Q: Which surface of nucleoside diphosphate kinase does this 84-residue minibinder cover, and what are the two starting sequences?
Target sequence: MSQTERTFIAIKPDGVQRGLVSNIIGRFEKRGYKLVAIKLVQATEALLNEHYAEHVGKPFFPKMCNFMMSGPIVAMVWEGKDVVKQGRKMLGATNPQDSDMGTIRGDFGIDLGRNVCHGSDSVASAEREIKIWFNENEIVNWSANQSIWIYE
Starting binder, the first working design: SEEEESEESDEGLSEEERQEIENELYELLAEVYKSRESGELSKKIKRKVTEKELEDLEWMLFDATRPGDLRRARRFFRRVLGIQ

A: The target is an enzyme that passes phosphate between nucleotides. The binder covers a patch with a greasy middle and a charged rim. In the middle are the target's Phe60, Phe61, Met64 and Phe67, with Leu112 from a nearby loop. Around them lie basic residues, including Lys12, Lys63, Arg88, Arg105 and Arg128, and a few acidic ones, Asp111, Asp121 and Glu129.

Binder helix 3 does most of the work. Its Trp59, Met60, Leu61 and Phe62 pack against the greasy middle, while Lys52 pairs with target Asp111, Glu58 with Lys63 and Asp63 with Lys12. Helix 2 adds Tyr26, Leu29 and Tyr33, and Asp69, in the loop after helix 3, hydrogen-bonds to target Thr94.

Structures and outcomes alike are computed; no binding has been measured here. Each mutant is compared with the working design, which changes only when a mutant is predicted to be better.

Q: Take G68H, in the loop after helix 3. What does histidine do there?

A: It is predicted to leave affinity about where it was. Gly68 hardly meets the target, lying near Arg88 and Asp121. His68 makes backbone hydrogen bonds to both, and its side chain packs against Asp121 and hydrogen-bonds to it. These added polar contacts probably bring little net gain at the rim. The working design stays as it was.

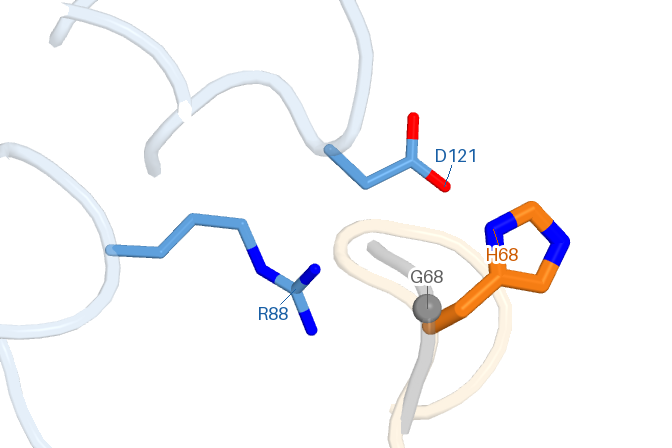
G68H beside target Arg88 and Asp121, with the old side chain in gray, the new one in orange and the target's residues in blue. These views use one predicted model apiece and draw its polar contacts as dashes; the text follows the consensus of the predictions, so the two can differ.

Q: F62N changes a helix 3 residue in the greasy middle. How does asparagine fare?

A: The mutation is computed to be unfavorable. Phe62 packs on target Tyr52, His55, Phe60, Phe61 and Met64. Asn62 keeps the backbone hydrogen bond to His55 but loses the packing on Tyr52 and Phe61. A likely reason is that a small polar side chain fills a greasy pocket poorly. Phe62 stays.

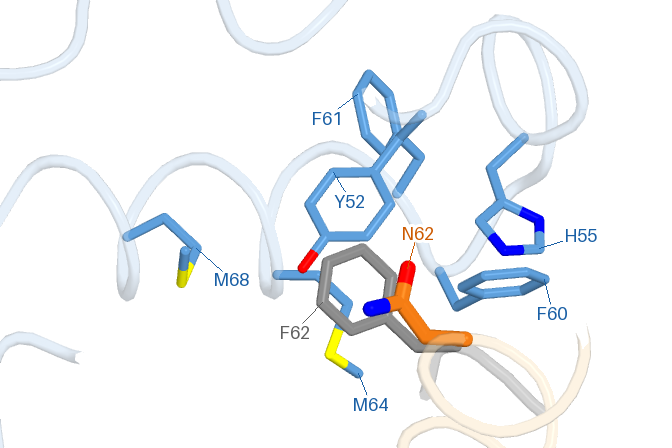
F62N among target residues Tyr52, His55, Phe60, Phe61, Met64 and Met68.

Q: D56K reverses a charge on helix 3. What follows?

A: Predicted affinity decreases. Yet Asp56 only grazes target Leu112, and Lys56 does the same, so the contacts do not explain the loss. The working design keeps Asp56.

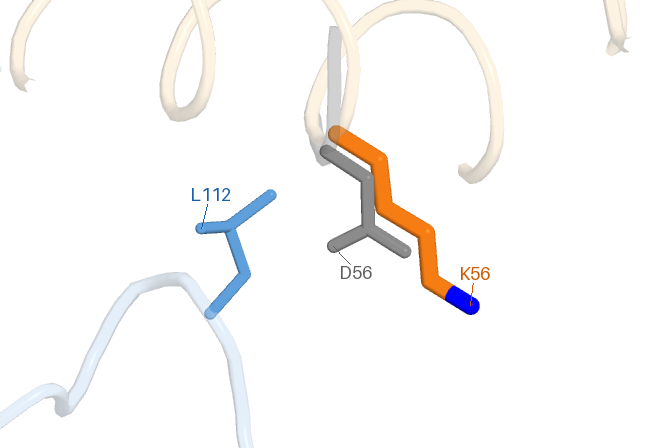
D56K near target Leu112.

Q: And D69Q, which swaps the loop's aspartate for a longer, uncharged side chain?

A: This mutant is expected to reduce affinity. Asp69 packs on target Thr94 and hydrogen-bonds to both its side chain and its backbone. Gln69 keeps all of that and also packs on Ala93. The listed contacts therefore give no reason for the drop, and a hydrogen-bond count alone would miss it. Asp69 remains.

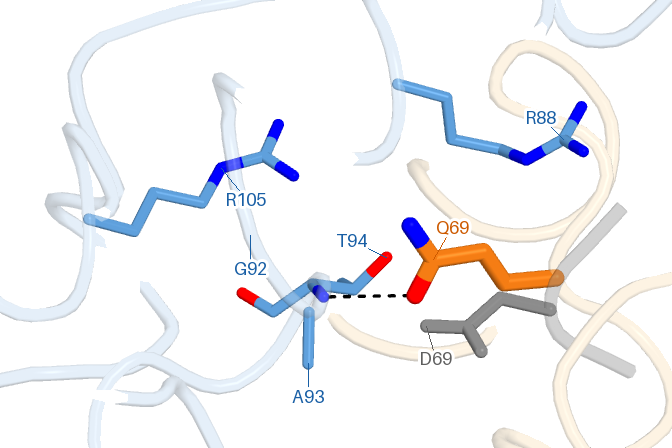
D69Q with target residues Arg88, Gly92, Ala93, Thr94 and Arg105.

Q: Y26F removes a single hydroxyl from helix 2. Does it matter?

A: Hardly, by the prediction: affinity is computed to be about the same. Tyr26 hydrogen-bonds to target His55 and to the backbone of Glu54, and packs on Lys58 and Phe60. Phe26 gives up the hydrogen bonds but keeps the packing. The retained ring contact may be enough to hold affinity level. Tyr26 stays in the working design.

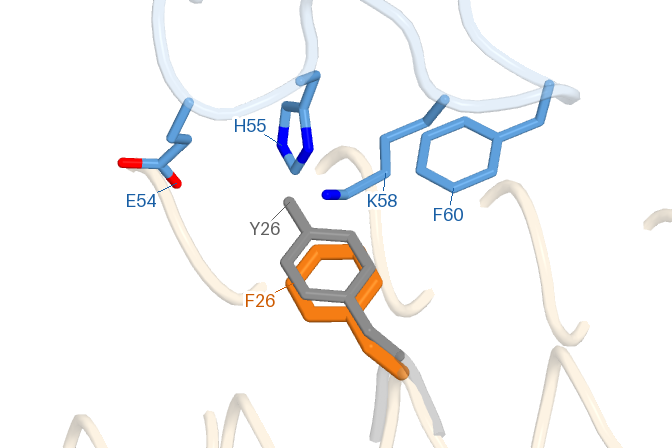
Y26F beside target residues Glu54, His55, Lys58 and Phe60.

Q: A64G trims a helix 3 side chain to nothing. What is the effect?

A: The mutation is computed to be favorable. Residue 64 barely meets target Thr94 before or after, so its own contacts do not account for the gain. Elsewhere, binder Glu55 gains a salt bridge with target Lys63, while binder Thr65 loses its contacts with Glu54 and His55. Glycine usually loosens a helix, which makes the result less obvious still. A64G is carried forward in the working design.

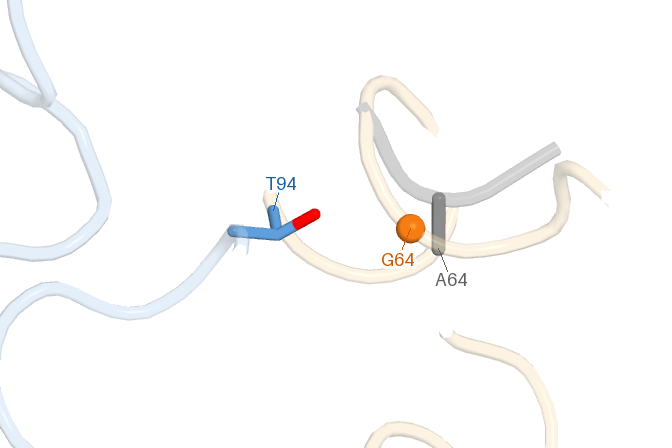
A64G near target Thr94.

Q: With Gly64 in place, what does Y26D do on helix 2?

A: Predicted affinity is essentially unchanged. Tyr26 here hydrogen-bonds to target His55 and packs on Lys58 and Phe60. Asp26 drops these for a salt bridge with Lys58. The new charge pairing plausibly offsets the lost aromatic contact. The mutation is not kept.

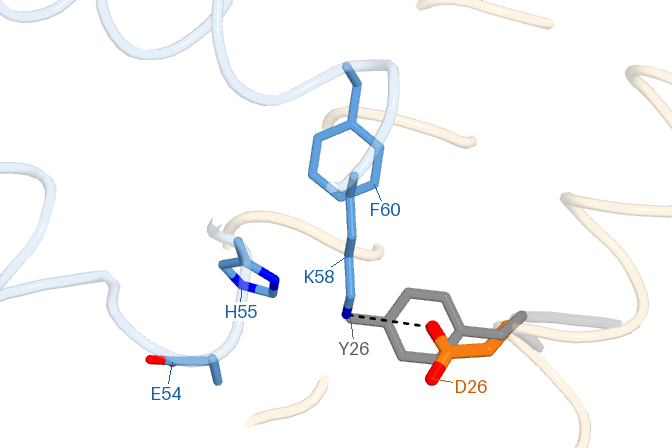
Y26D with target residues Glu54, His55, Lys58 and Phe60.

Q: L29F puts a ring where helix 2 has a leucine. Does the larger side chain change anything?

A: No clear change is predicted. Leu29 packs on target Phe60, and so does Phe29. One greasy side chain appears to do the job of the other. Nearby, binder Tyr26 trades its hydrogen bond to target His55 for one to Lys58. Leu29 stays.

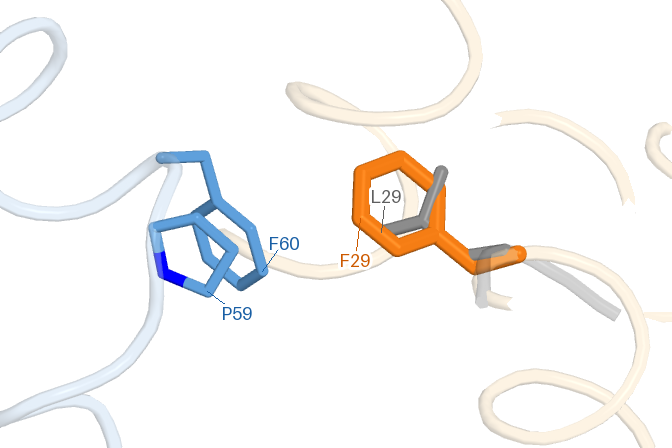
L29F against target Pro59 and Phe60.

Q: What about E4R, a charge reversal on helix 1?

A: It is expected to leave affinity level. Neither Glu4 nor Arg4 has a steady contact with the target, which fits the flat result. The salt bridge between binder Glu55 and target Lys63 disappears in this model without a visible cost. The working design is unchanged.

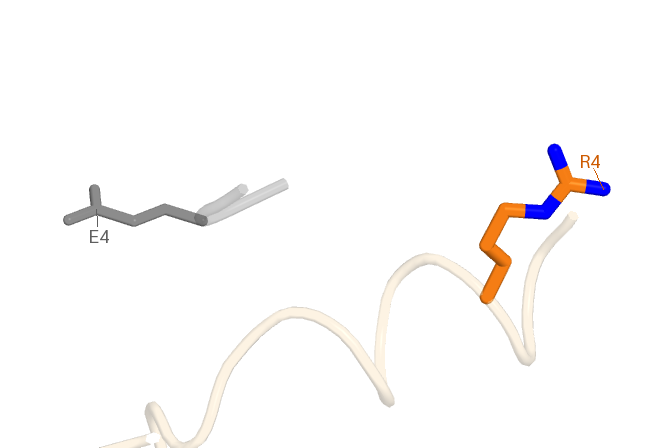
E4R, with the old binder laid onto the new pose and no target residue close enough to be drawn.

Q: Back at the greasy middle, F62M replaces a ring with a flexible chain. How does it compare?

A: It comes out about even in predicted affinity. Met62 packs on the same five target residues as Phe62, namely Tyr52, His55, Phe60, Phe61 and Met64, and keeps the backbone hydrogen bond to His55. Unlike asparagine, methionine is large and greasy enough to preserve the whole set, which probably explains the difference. Phe62 is retained.

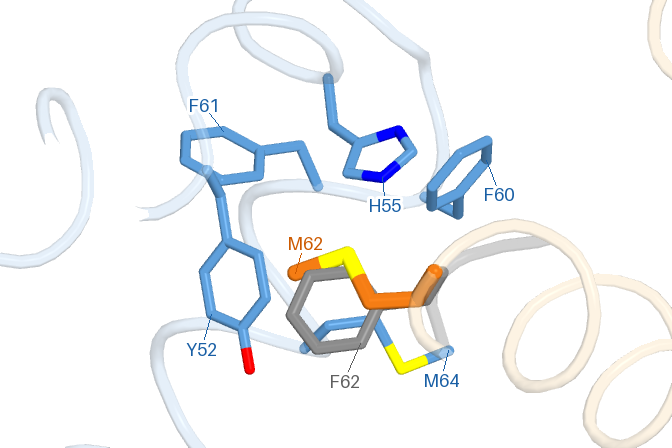
F62M among target residues Tyr52, His55, Phe60, Phe61 and Met64.

Q: E3T removes a negative charge near the start of the binder. Any effect?

A: None that stands out; predicted affinity holds steady. Residue 3 lies in a loop with no steady target contact as either glutamate or threonine, so there is little for the mutation to disturb. Glu3 stays.

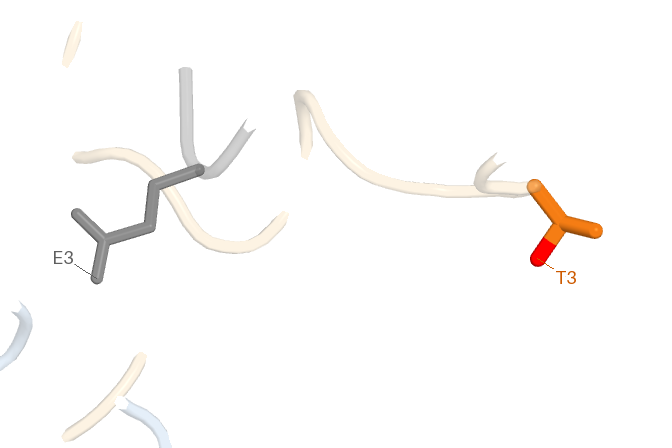
E3T, with the old binder laid onto the new pose and no target residue close enough to be drawn.

Q: F62W tries the largest aromatic side chain in the same central spot. What happens?

A: Affinity is again predicted to stay about the same. Trp62 reproduces the packing of Phe62 on all five target residues, along with the backbone hydrogen bond to His55. The site seems to accept a bulkier ring but gain nothing from it. Phe62 remains.

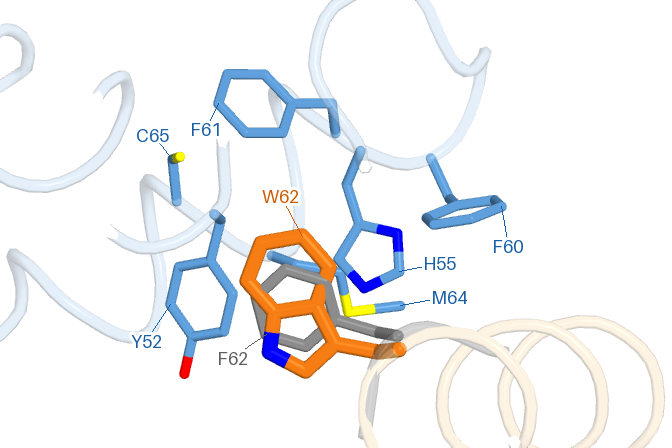
F62W with target residues Tyr52, His55, Phe60, Phe61, Met64 and Cys65.

Q: P67K places a positive charge near the end of helix 3. What does it bring?

A: The mutant is computed to be neither favorable nor unfavorable. Pro67 packs on target Asp121; Lys67 replaces that with a backbone hydrogen bond to the same residue. No salt bridge forms, so the added charge appears to go unused. Pro67 stays for now.

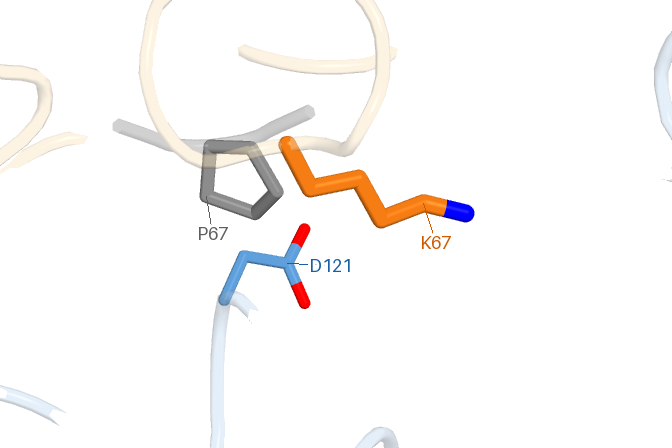
P67K beside target Asp121.

Q: P67D puts the opposite charge at that position. What is its outcome?

A: The mutation is expected to enhance affinity. Where Pro67 only packs on target Asp121, Asp67 forms salt bridges with Arg88 and Arg105, hydrogen-bonds to Thr94, and makes a backbone hydrogen bond to Arg88. A negative side chain between two arginines is the likeliest source of the gain. Other contacts shift too: binder Glu11 pairs with target Lys85, Thr65 hydrogen-bonds to Glu54, and the Glu55 salt bridge with Lys63 is lost. The working design now carries A64G and P67D.

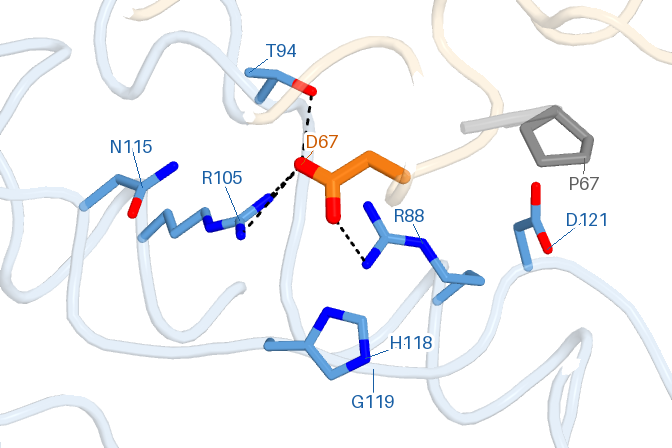
P67D, with the old binder laid onto the new pose, near target Arg88, Thr94, Arg105, Asn115, His118, Gly119 and Asp121.

Q: On that background, what does E5S do on helix 1?

A: Predicted affinity stays put. Glu5 only brushes target Lys89, and Ser5 has no steady contact at all. So slight a touch probably contributes little, despite the opposite charges. Glu5 is kept.

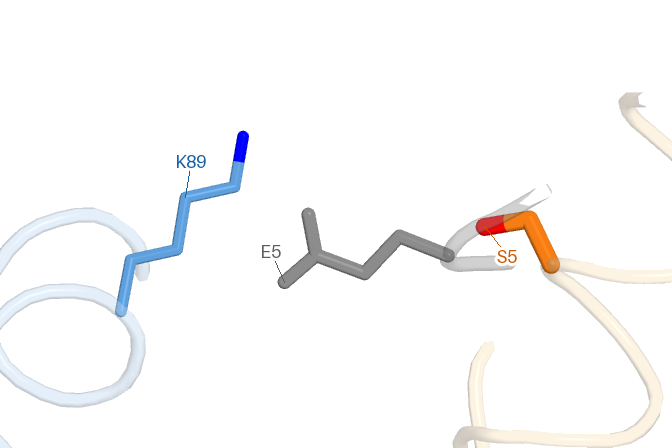
E5S near target Lys89.

Q: E5K goes further and reverses the charge. Does that change the picture?

A: It does not: the mutant is predicted to match the working design. Lys5 also loses the faint contact with target Lys89 and makes no steady one. At this distance, even the sign of the charge seems to matter little. Glu5 remains.

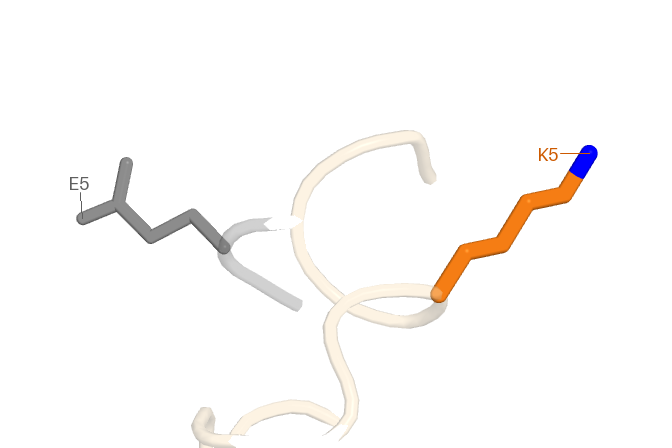
E5K, with the old binder laid onto the new pose and no target residue close enough to be drawn.

Q: K52Y replaces a charged helix 3 residue with an aromatic one. How does it fare?

A: Predicted affinity decreases. Lys52 forms a salt bridge with target Asp111, whereas Tyr52 in the binder barely reaches that residue. Loss of the charge pairing is the probable reason, since tyrosine cannot replace it. Lys52 stays.

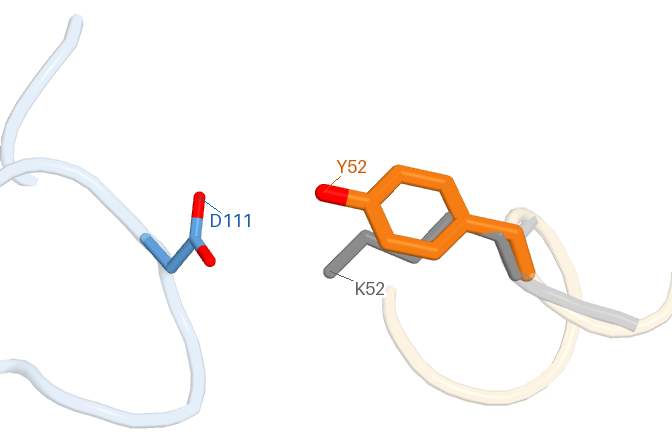
K52Y beside target Asp111.

Q: Finally, R72A cuts back a long side chain on helix 4. What is the result?

A: No real difference is predicted. Arg72 packs on target Ala93 and Asp98, and Ala72 makes no steady contact. That packing, at the edge of the interface, seems to add little. Arg72 is kept.

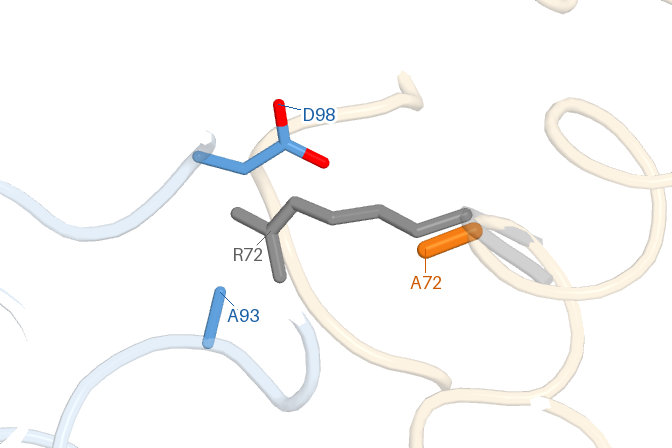
R72A near target Ala93 and Asp98.

Q: Which design stands at the end?

A: The final design is the start plus A64G and P67D, and its predicted affinity is far better than the starting design's. Each mutation is computed to be favorable when added, though P67D is tried only with Gly64 already present.
Final binder: SEEEESEESDEGLSEEERQEIENELYELLAEVYKSRESGELSKKIKRKVTEKELEDLEWMLFDGTRDGDLRRARRFFRRVLGIQ

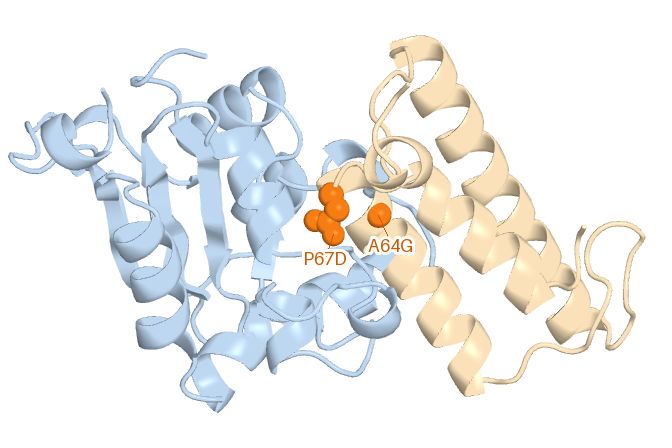
The whole final complex, with the target in pale blue, the binder in pale orange and the side chains that differ from the start as orange spheres.

Q: What, then, does this target want from a binder?

A: The predictions favor a large, greasy side chain at binder position 62, facing target Tyr52, His55, Phe60, Phe61 and Met64. Phenylalanine, methionine and tryptophan serve about equally well, while asparagine is unfavorable. Position 29 likewise accepts leucine or phenylalanine against target Phe60. Trp59, Met60 and Leu61 pack on the same greasy surface, but they are never varied, so their importance is only inferred.

Around that middle, charge should match its partner. The predictions favor a positive residue at 52, facing target Asp111, and a negative one at 67, facing Arg88 and Arg105. Lysine at 67 brings no such gain. Aspartate is also favored over glutamine at 69 and over lysine at 56, though the contacts explain neither preference. Glycine at 64 helps for reasons that are equally unclear.

Other positions are forgiving. At 26, tyrosine, phenylalanine and aspartate are predicted to be about equal, even though their contacts differ. Mutations at 3, 4 and 5, far from any firm contact, change little, as does losing the arginine at 72. Histidine at 68 shows that extra contacts need not raise predicted affinity.

What to avoid, then, is a small polar residue in the greasy middle, or the loss of a well-placed charge pair such as Lys52 with Asp111. Nor is every modelled salt bridge worth chasing: the one between binder Glu55 and target Lys63 comes and goes between models, and is absent from the final design.